Side-chain changes in a nanobody designed against ribosomal protein L7/L12

A glycine in a loop just past the end of a helix marks this site on the 50S ribosomal protein L7/L12 of Pseudomonas. Having no side chain, it leaves its backbone open to a partner. All structures and outcomes described here are computed predictions, and none comes from an experiment.

Target sequence: MEHPSMSTDEQEAAAYEETEFVVVLLDAGVKKTDVIKAIRESTGLGLKEAKAIVDAAPAQILTVNSMGAAVAKQNAETIKKILEEAGAKVEIR

Starting nanobody, numbered sequentially rather than by an antibody scheme: QVQLVESGGGLVQVGGSLRLSCVVSGSISGSSVIGWYRQAPGKRREMVADITARDIPLYAGSVKGRFTISRDNAKKTSYLQMNNVKPEDTGVYYCRLRDGGEYWGQGTQVTVSS

Backbone model:
């Protein structure tokens, strides 16, 4: 007997709030110092750590939202917007 | 040496309100993030809210619309206003500062009773 009467989309939507979202810096662009500052202000990371993320792009920006708990999608979107305003290319995965 | 002290915890009825405070002693930079995290018995510590140095708040989905985080940089203090509390909000609430390093307070107990 097939188990679920619920559609795959509904099941994925329900699980969506429980899934960790990852903010990925794809490219820091030409204003690397501005992007480093935006990362630090969004995450509280030190200069060395924020610069390492920028230098390693594409790279995950991990620490603000990943204390082992699901991150709300809107929080990830807020961080993405901040970084894009600083000139970065950003993706949420 | 950075220290964080939480206060304002206690017993609150379901649907009620409570305000937590976290005072940071020592230096904090213009890039610091202050947050509130909570841990219920038998559960992992979870994010409740963060606030950036530019006063941009981030919330866990479970508290958005009910809790408000703020910070007063002159007083080096963060506040968590908890409105319409639910039994699920019971736990120890910890203040966290991320400012190059990561610093935690000792926690303040919040107990939501029906």
């Amino acid at each position: 007997m097939e188990h679920p009467s619920m559609s795959t989309d509904e099941q994925e939507a329900a699980a969506y709030e429980e899934t960790e979202f990852v903010v990925v810096l794809l490219d820091a662009g030409v204003k690397k110092t501005d992007v480093i500052k935006a990362i630090r202000e969004s995450t509280g990371l030190g200069l060395k750590e924020a610069k390492a993320i920028v230098d390693a792009a594409p790279a995950q920006i991990l620490t603000v939202n990943s204390m082992g708990a699901a991150v709300a999608k809107q929080n990830a979107e807020t961080i993405k917007k901040i970084l894009e305003e600083a000139g970065a290319k950003v993706e949420i995965r | 040496q950075v220290q964080l002290v939480e206060s304002g915890g206690g017993l609150v009825q379901v649907g009620g309100s409570l305000r937590l405070s976290c005072v940071v002693s020592g230096s904090i930079s213009g890039s610091s993030v202050i947050g509130w995290y909570r841990q219920a018995p038998g559960k992992r510590r979870e994010m409740v809210a963060d606030i950036t140095a530019r006063d941009i708040p981030l919330y866990a989905g479970s508290v958005k619309g009910r809790f408000t985080i703020s910070r007063d940089n002159a007083k080096k203090t963060s506040y968590l206003q908890m409105n319409n509390v639910k039994p699920e909000d019971t736990g120890v609430y910890y203040c966290r500062l991320r400012d190059g390093g990561e610093y935690w307070g000792q926690g303040t107990q919040v107990t939501v009773s029906s």

Initially, the binder's Val33 and Arg98 rest against target Thr43 and that glycine, Gly44, whose backbone hydrogen-bonds to binder Gly100. Binder Ser31 and Arg54 meet target Glu41 in the preceding helix, while binder Ile56, Leu58, Tyr59 and Lys64 reach the target's helical stretch from Gln74 to Ile82. Each step changes one binder residue in the best design so far.

The first step, Arg98His in CDR3, is predicted to weaken binding and is not kept. Arginine lies against target Thr43 and Gly44, whereas the histidine variant cannot be placed with confidence. The shorter, stiffer side chain may lack the reach.

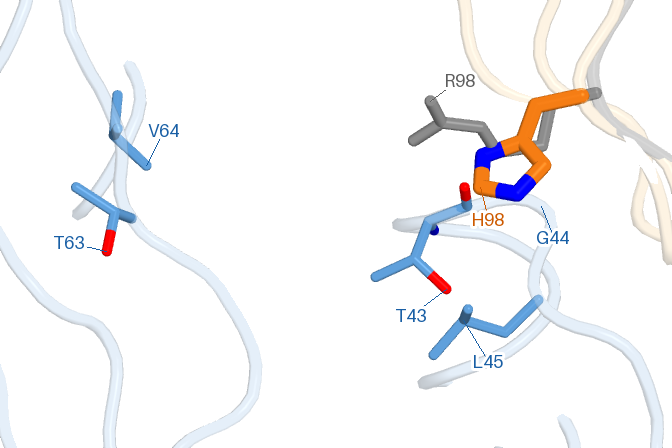
Arg98His, with the old side chain in gray, the new one in orange, and target residues including Thr43, Gly44 and Leu45 in blue. The close-ups each come from a single predicted structure, whose polar contacts are dashed; the discussion ignores those that don't recur across predictions.

Tyr59Phe in CDR2 ranks higher and is carried forward. The hydrogen bond to target Asn75 uses the binder's backbone, so it survives removal of the hydroxyl. Elsewhere, binder Ala53 gains a backbone-to-backbone hydrogen bond with target Glu41, suggesting an indirect benefit through the seating of the loop.

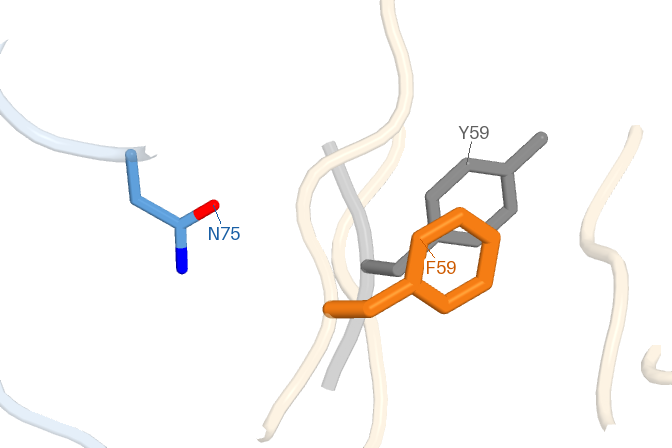
Tyr59Phe beside target Asn75.

With Gly100Leu in CDR3, the modelled interface deteriorates sharply, so glycine stays. Its backbone bonds to that of target Gly44, and the variant has no reliable pose. Such a close approach probably leaves little room for a side chain.

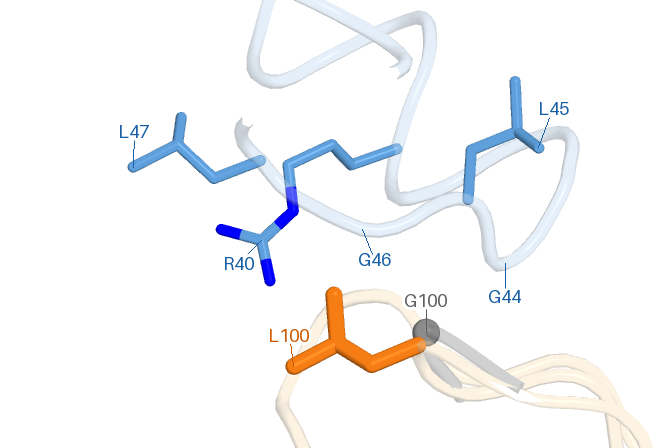
Gly100Leu laid onto the earlier pose, near target Arg40 and Gly44 to Leu47.

Leu58Asn in CDR2 comes out far behind in the prediction and is dropped. Leucine nestles against target Asn75, Thr78 and Ile79, but no convincing complex emerges with asparagine. A polar amide is presumably a poor partner for the methyl groups on this helix.

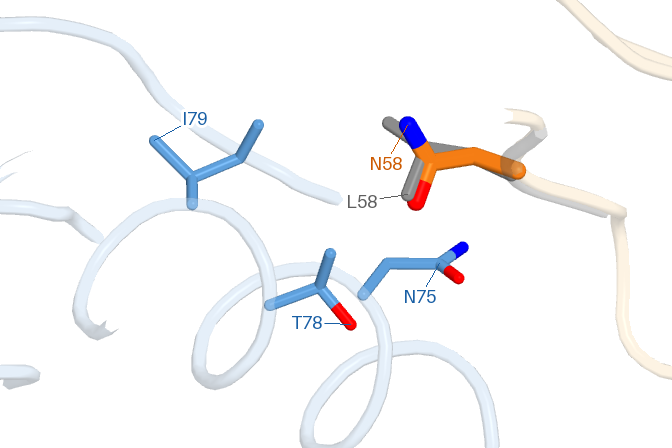
Leu58Asn laid onto the earlier pose, with target Asn75, Thr78 and Ile79.

Leu58Trp leaves predicted binding about the same, and leucine is retained. The binder takes a different pose, in which tryptophan meets target Thr63 and Val71. The tie therefore seems to reflect an alternative arrangement, and does not show that the large ring fits where leucine sits.

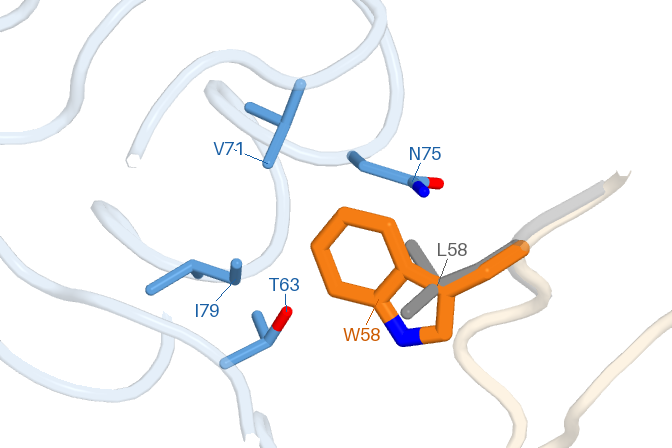
Leu58Trp with the old binder laid onto the new pose, near target Thr63, Val71, Asn75 and Ile79.

Ala53Ser in CDR2 is computed to be unfavorable and is set aside. Alanine both presses against target Glu41 and bonds to its backbone, while serine only grazes it. The added hydroxyl may disturb a close fit.

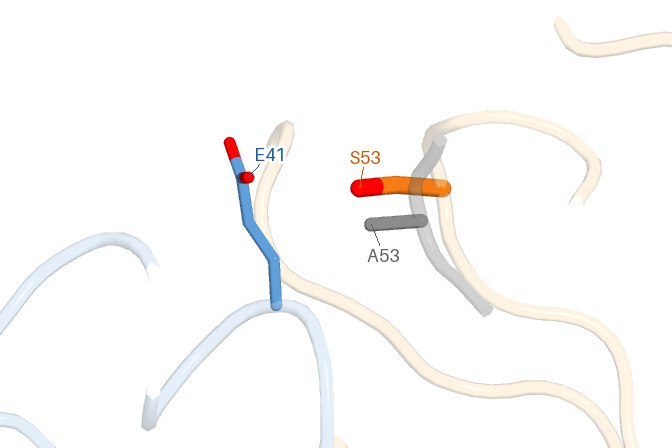
Ala53Ser beside target Glu41.

Ile56Leu, also in CDR2, ranks lower and is not adopted. Its contact moves from target Ile82 to Thr78, and binder Leu58 loses its own contact with that threonine. Since the side chains are equal in size, the position of the branch is the likely cause.

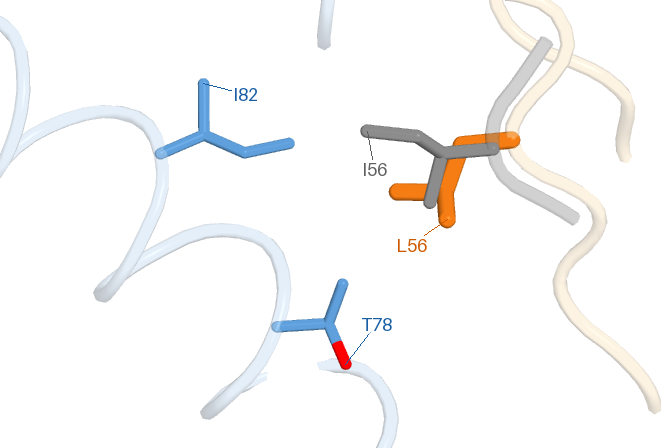
Ile56Leu with target Thr78 and Ile82.

Phe59Leu is expected to weaken binding, so phenylalanine remains. The backbone bond to target Asn75 gives way to marginal contact with target Val71 and Asn75, and binder Ser31 comes off target Glu41. An aromatic ring, whether tyrosine or phenylalanine, may help position this backbone.

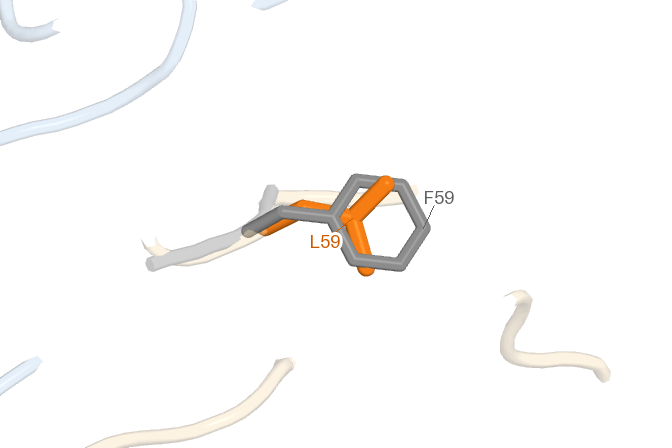
Phe59Leu, with the old binder laid onto the new pose.

Leu58Pro ranks far lower and is discarded. Leucine's fit against target Asn75, Thr78 and Ile79 is replaced by an uncertain placement of the binder. Proline has less reach and constrains the backbone, and either could be responsible.

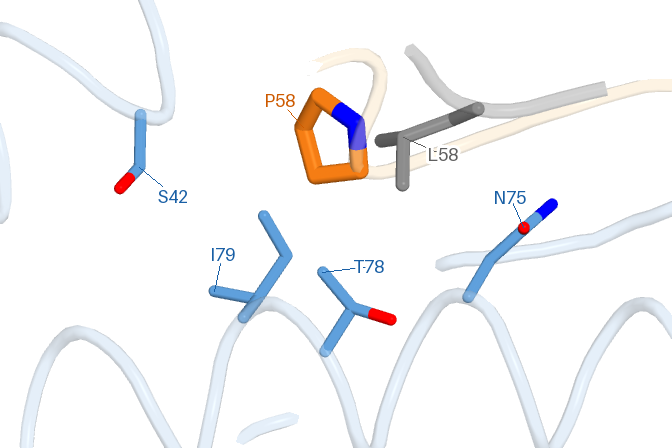
Leu58Pro laid onto the earlier pose, with target Ser42, Asn75, Thr78 and Ile79.

Val33Thr in CDR1 is computed to be strongly unfavorable and is not kept. Valine covers target Thr43 and Gly44, while the variant finds no dependable pose. Threonine has nearly the same shape, which points to a cost of burying a hydroxyl in place of a methyl group.

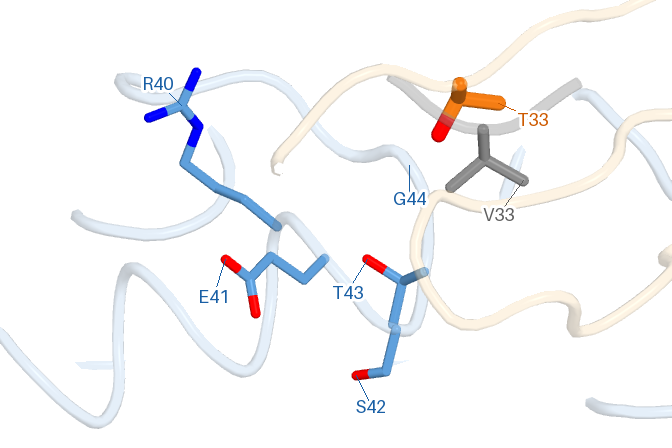
Val33Thr with target Arg40 to Gly44.

Asp99Tyr in CDR3 is predicted to weaken binding greatly, and aspartate stays. Its backbone hydrogen-bonds to that of target Gly44, whereas the tyrosine variant's position is unresolved. The bulky ring or the lost charge might alter the loop that presents this bond.

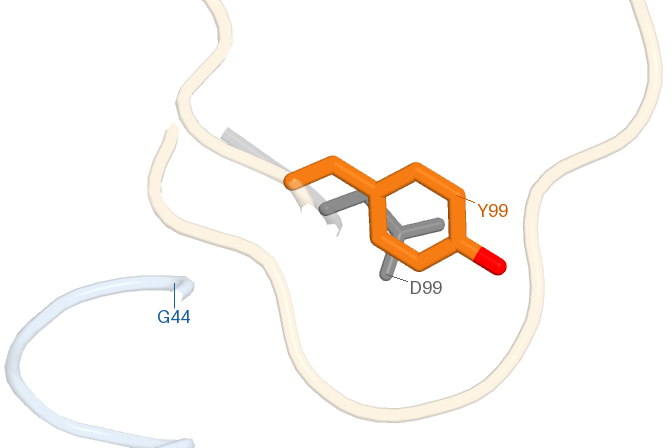
Asp99Tyr beside target Gly44.

With Ser31Thr in CDR1, the modelled interface improves, and the change joins Tyr59Phe in the best design so far. Threonine keeps serine's contacts with target Arg40 and Glu41 and adds a hydrogen bond to the arginine. Its methyl group may help orient the hydroxyl.

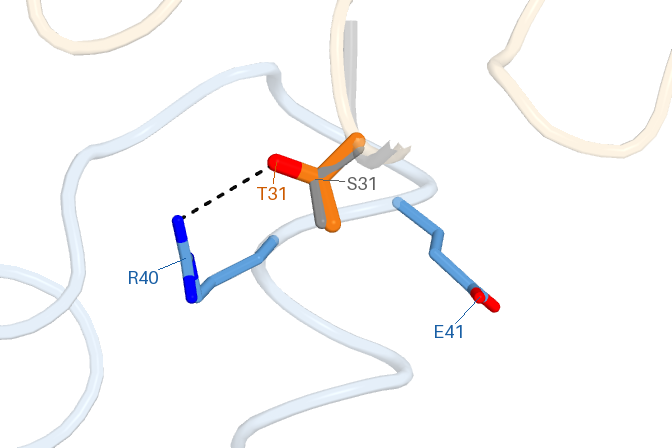
Ser31Thr with target Arg40 and Glu41.

Arg54Ile in CDR2 falls far behind in the prediction and is dropped. Isoleucine still touches target Glu41 and also reaches target Ile82, so packing does not explain the result. Losing a positive charge beside the glutamate may, since the pair forms a salt bridge in the starting model.

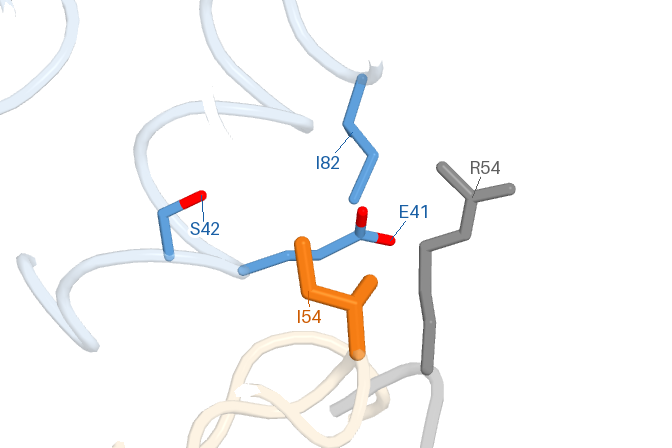
Arg54Ile with target Glu41, Ser42 and Ile82.

Thr52Ser in CDR2 ranks much lower and is not retained. Threonine only brushes target Glu41 and Ser42, and serine only the former, yet neighboring binder Ala53 loses both its backbone bond and its packing with that glutamate. The missing methyl group may help support the loop.

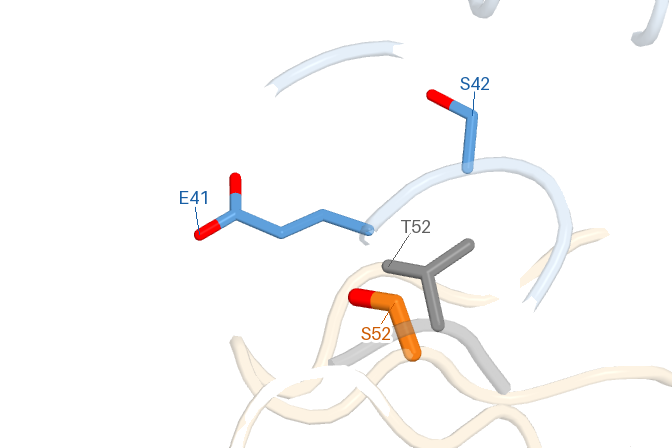
Thr52Ser with target Glu41 and Ser42.

For Thr52Asp, the computed effect is highly unfavorable, and the change is rejected. Threonine's light contact with target Glu41 and Ser42 is replaced by no trustworthy pose. A carboxylate here would plausibly repel the glutamate.

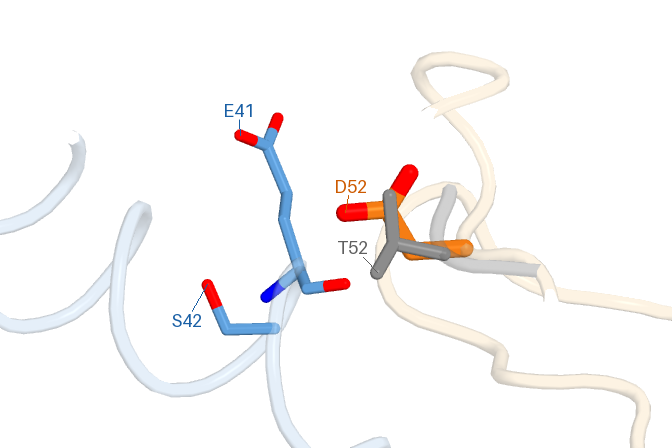
Thr52Asp laid onto the earlier pose, with target Glu41 and Ser42.

Gly100Met greatly weakens predicted binding and is set aside. Glycine bonds to the backbone of target Gly44, but the methionine variant cannot be reliably positioned. A flexible, unbranched chain thus fares like leucine, suggesting a need for glycine's small size or backbone freedom.

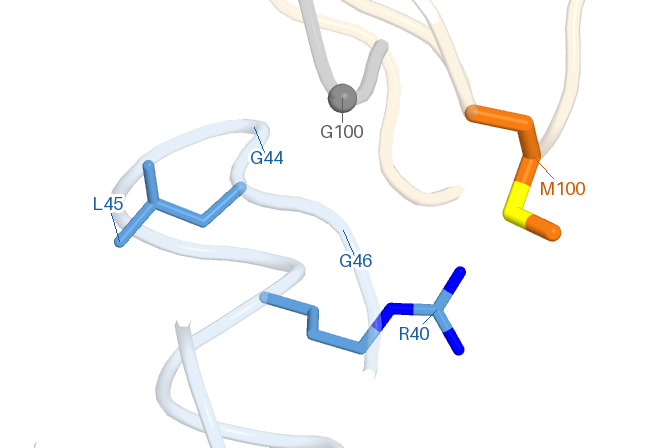
Gly100Met with target Arg40, Gly44, Leu45 and Gly46.

Val33His comes out far behind in the prediction, so valine remains. Where valine sits against target Thr43 and Gly44, histidine leaves the binding mode in doubt. Together with the threonine result, this suggests a space suited to a compact nonpolar group.

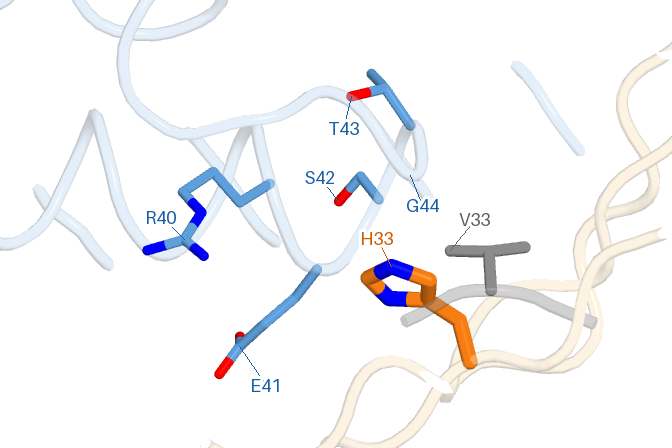
Val33His with target Arg40 to Gly44.

After Asp99Pro, the modelled interface deteriorates severely, and the change is not kept. Aspartate only skims target Gly44 in the best design so far, and proline makes no consistent contact. The pose shifts, separating binder Val33 from target Thr43 and binder Leu58 from target Ile79, and breaking the backbone hydrogen bond from binder Gly61 to target Ser66. A reshaped CDR3 could explain these distant losses.

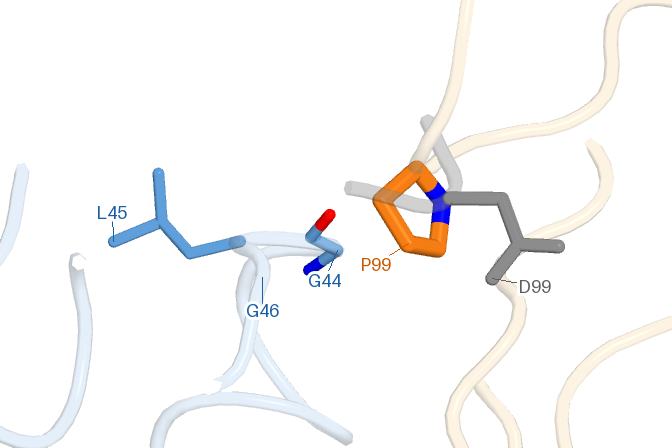
Asp99Pro with target Gly44, Leu45 and Gly46.

Thr52Leu is predicted to strengthen binding and is carried forward. Leucine settles against target Ser42, which threonine hardly reaches, although binder Thr31 loses its hydrogen bond to target Arg40. Given the serine and aspartate results, nonpolar bulk appears to be what suits this position.

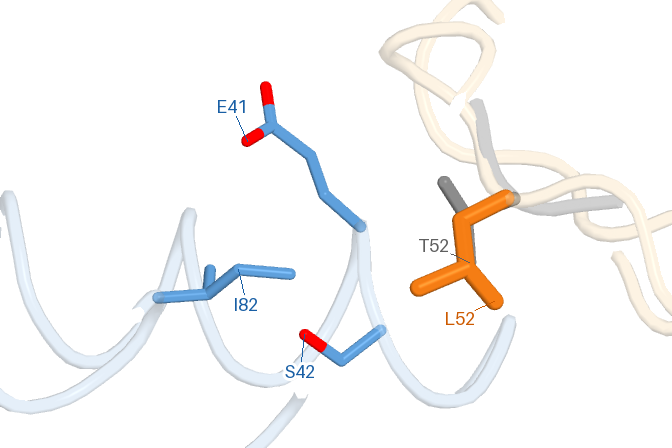
Thr52Leu with target Glu41, Ser42 and Ile82.

The best design overall is Ser31Thr/Thr52Leu/Tyr59Phe. It ranks far higher than the starting nanobody, and its interface is predicted with confidence.

Final sequence: QVQLVESGGGLVQVGGSLRLSCVVSGSISGTSVIGWYRQAPGKRREMVADILARDIPLFAGSVKGRFTISRDNAKKTSYLQMNNVKPEDTGVYYCRLRDGGEYWGQGTQVTVSS

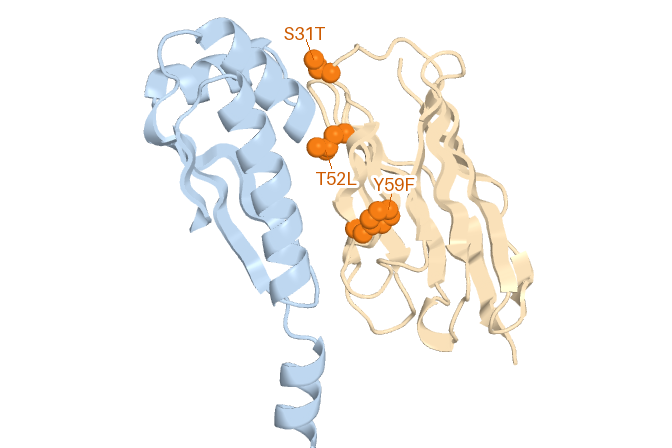
The final complex, with the target in pale blue, the binder in pale orange, and the side chains introduced by Ser31Thr/Thr52Leu/Tyr59Phe as orange spheres.

At the target's Gly44 loop, the predictions favor a close backbone approach by binder Asp99 and Gly100, flanked by a compact nonpolar Val33 and a long Arg98. Along target Arg40 to Ser42, they favor a binder with threonine at 31, nonpolar leucine at 52, a small alanine at 53 for backbone bonding, and arginine at 54, which forms a salt bridge with target Glu41 in the final model. The target helix bearing Asn75 to Ile82 is well served by the binder's hydrophobic Ile56 and Leu58 and aromatic Phe59, while framework Gly61 and Lys64 hydrogen-bond to target Ser66 and Gln74, respectively.

In the binder, the predictions disfavor bulk at 100, tyrosine at 99, proline at 58 or 99, polar replacements at 33, 53 or 58, a smaller or acidic residue at 52, and the tested replacements of Arg54 and Arg98. Shape appears to matter alongside hydrophobicity, since leucine is favored at 52 but not at 56 or 59.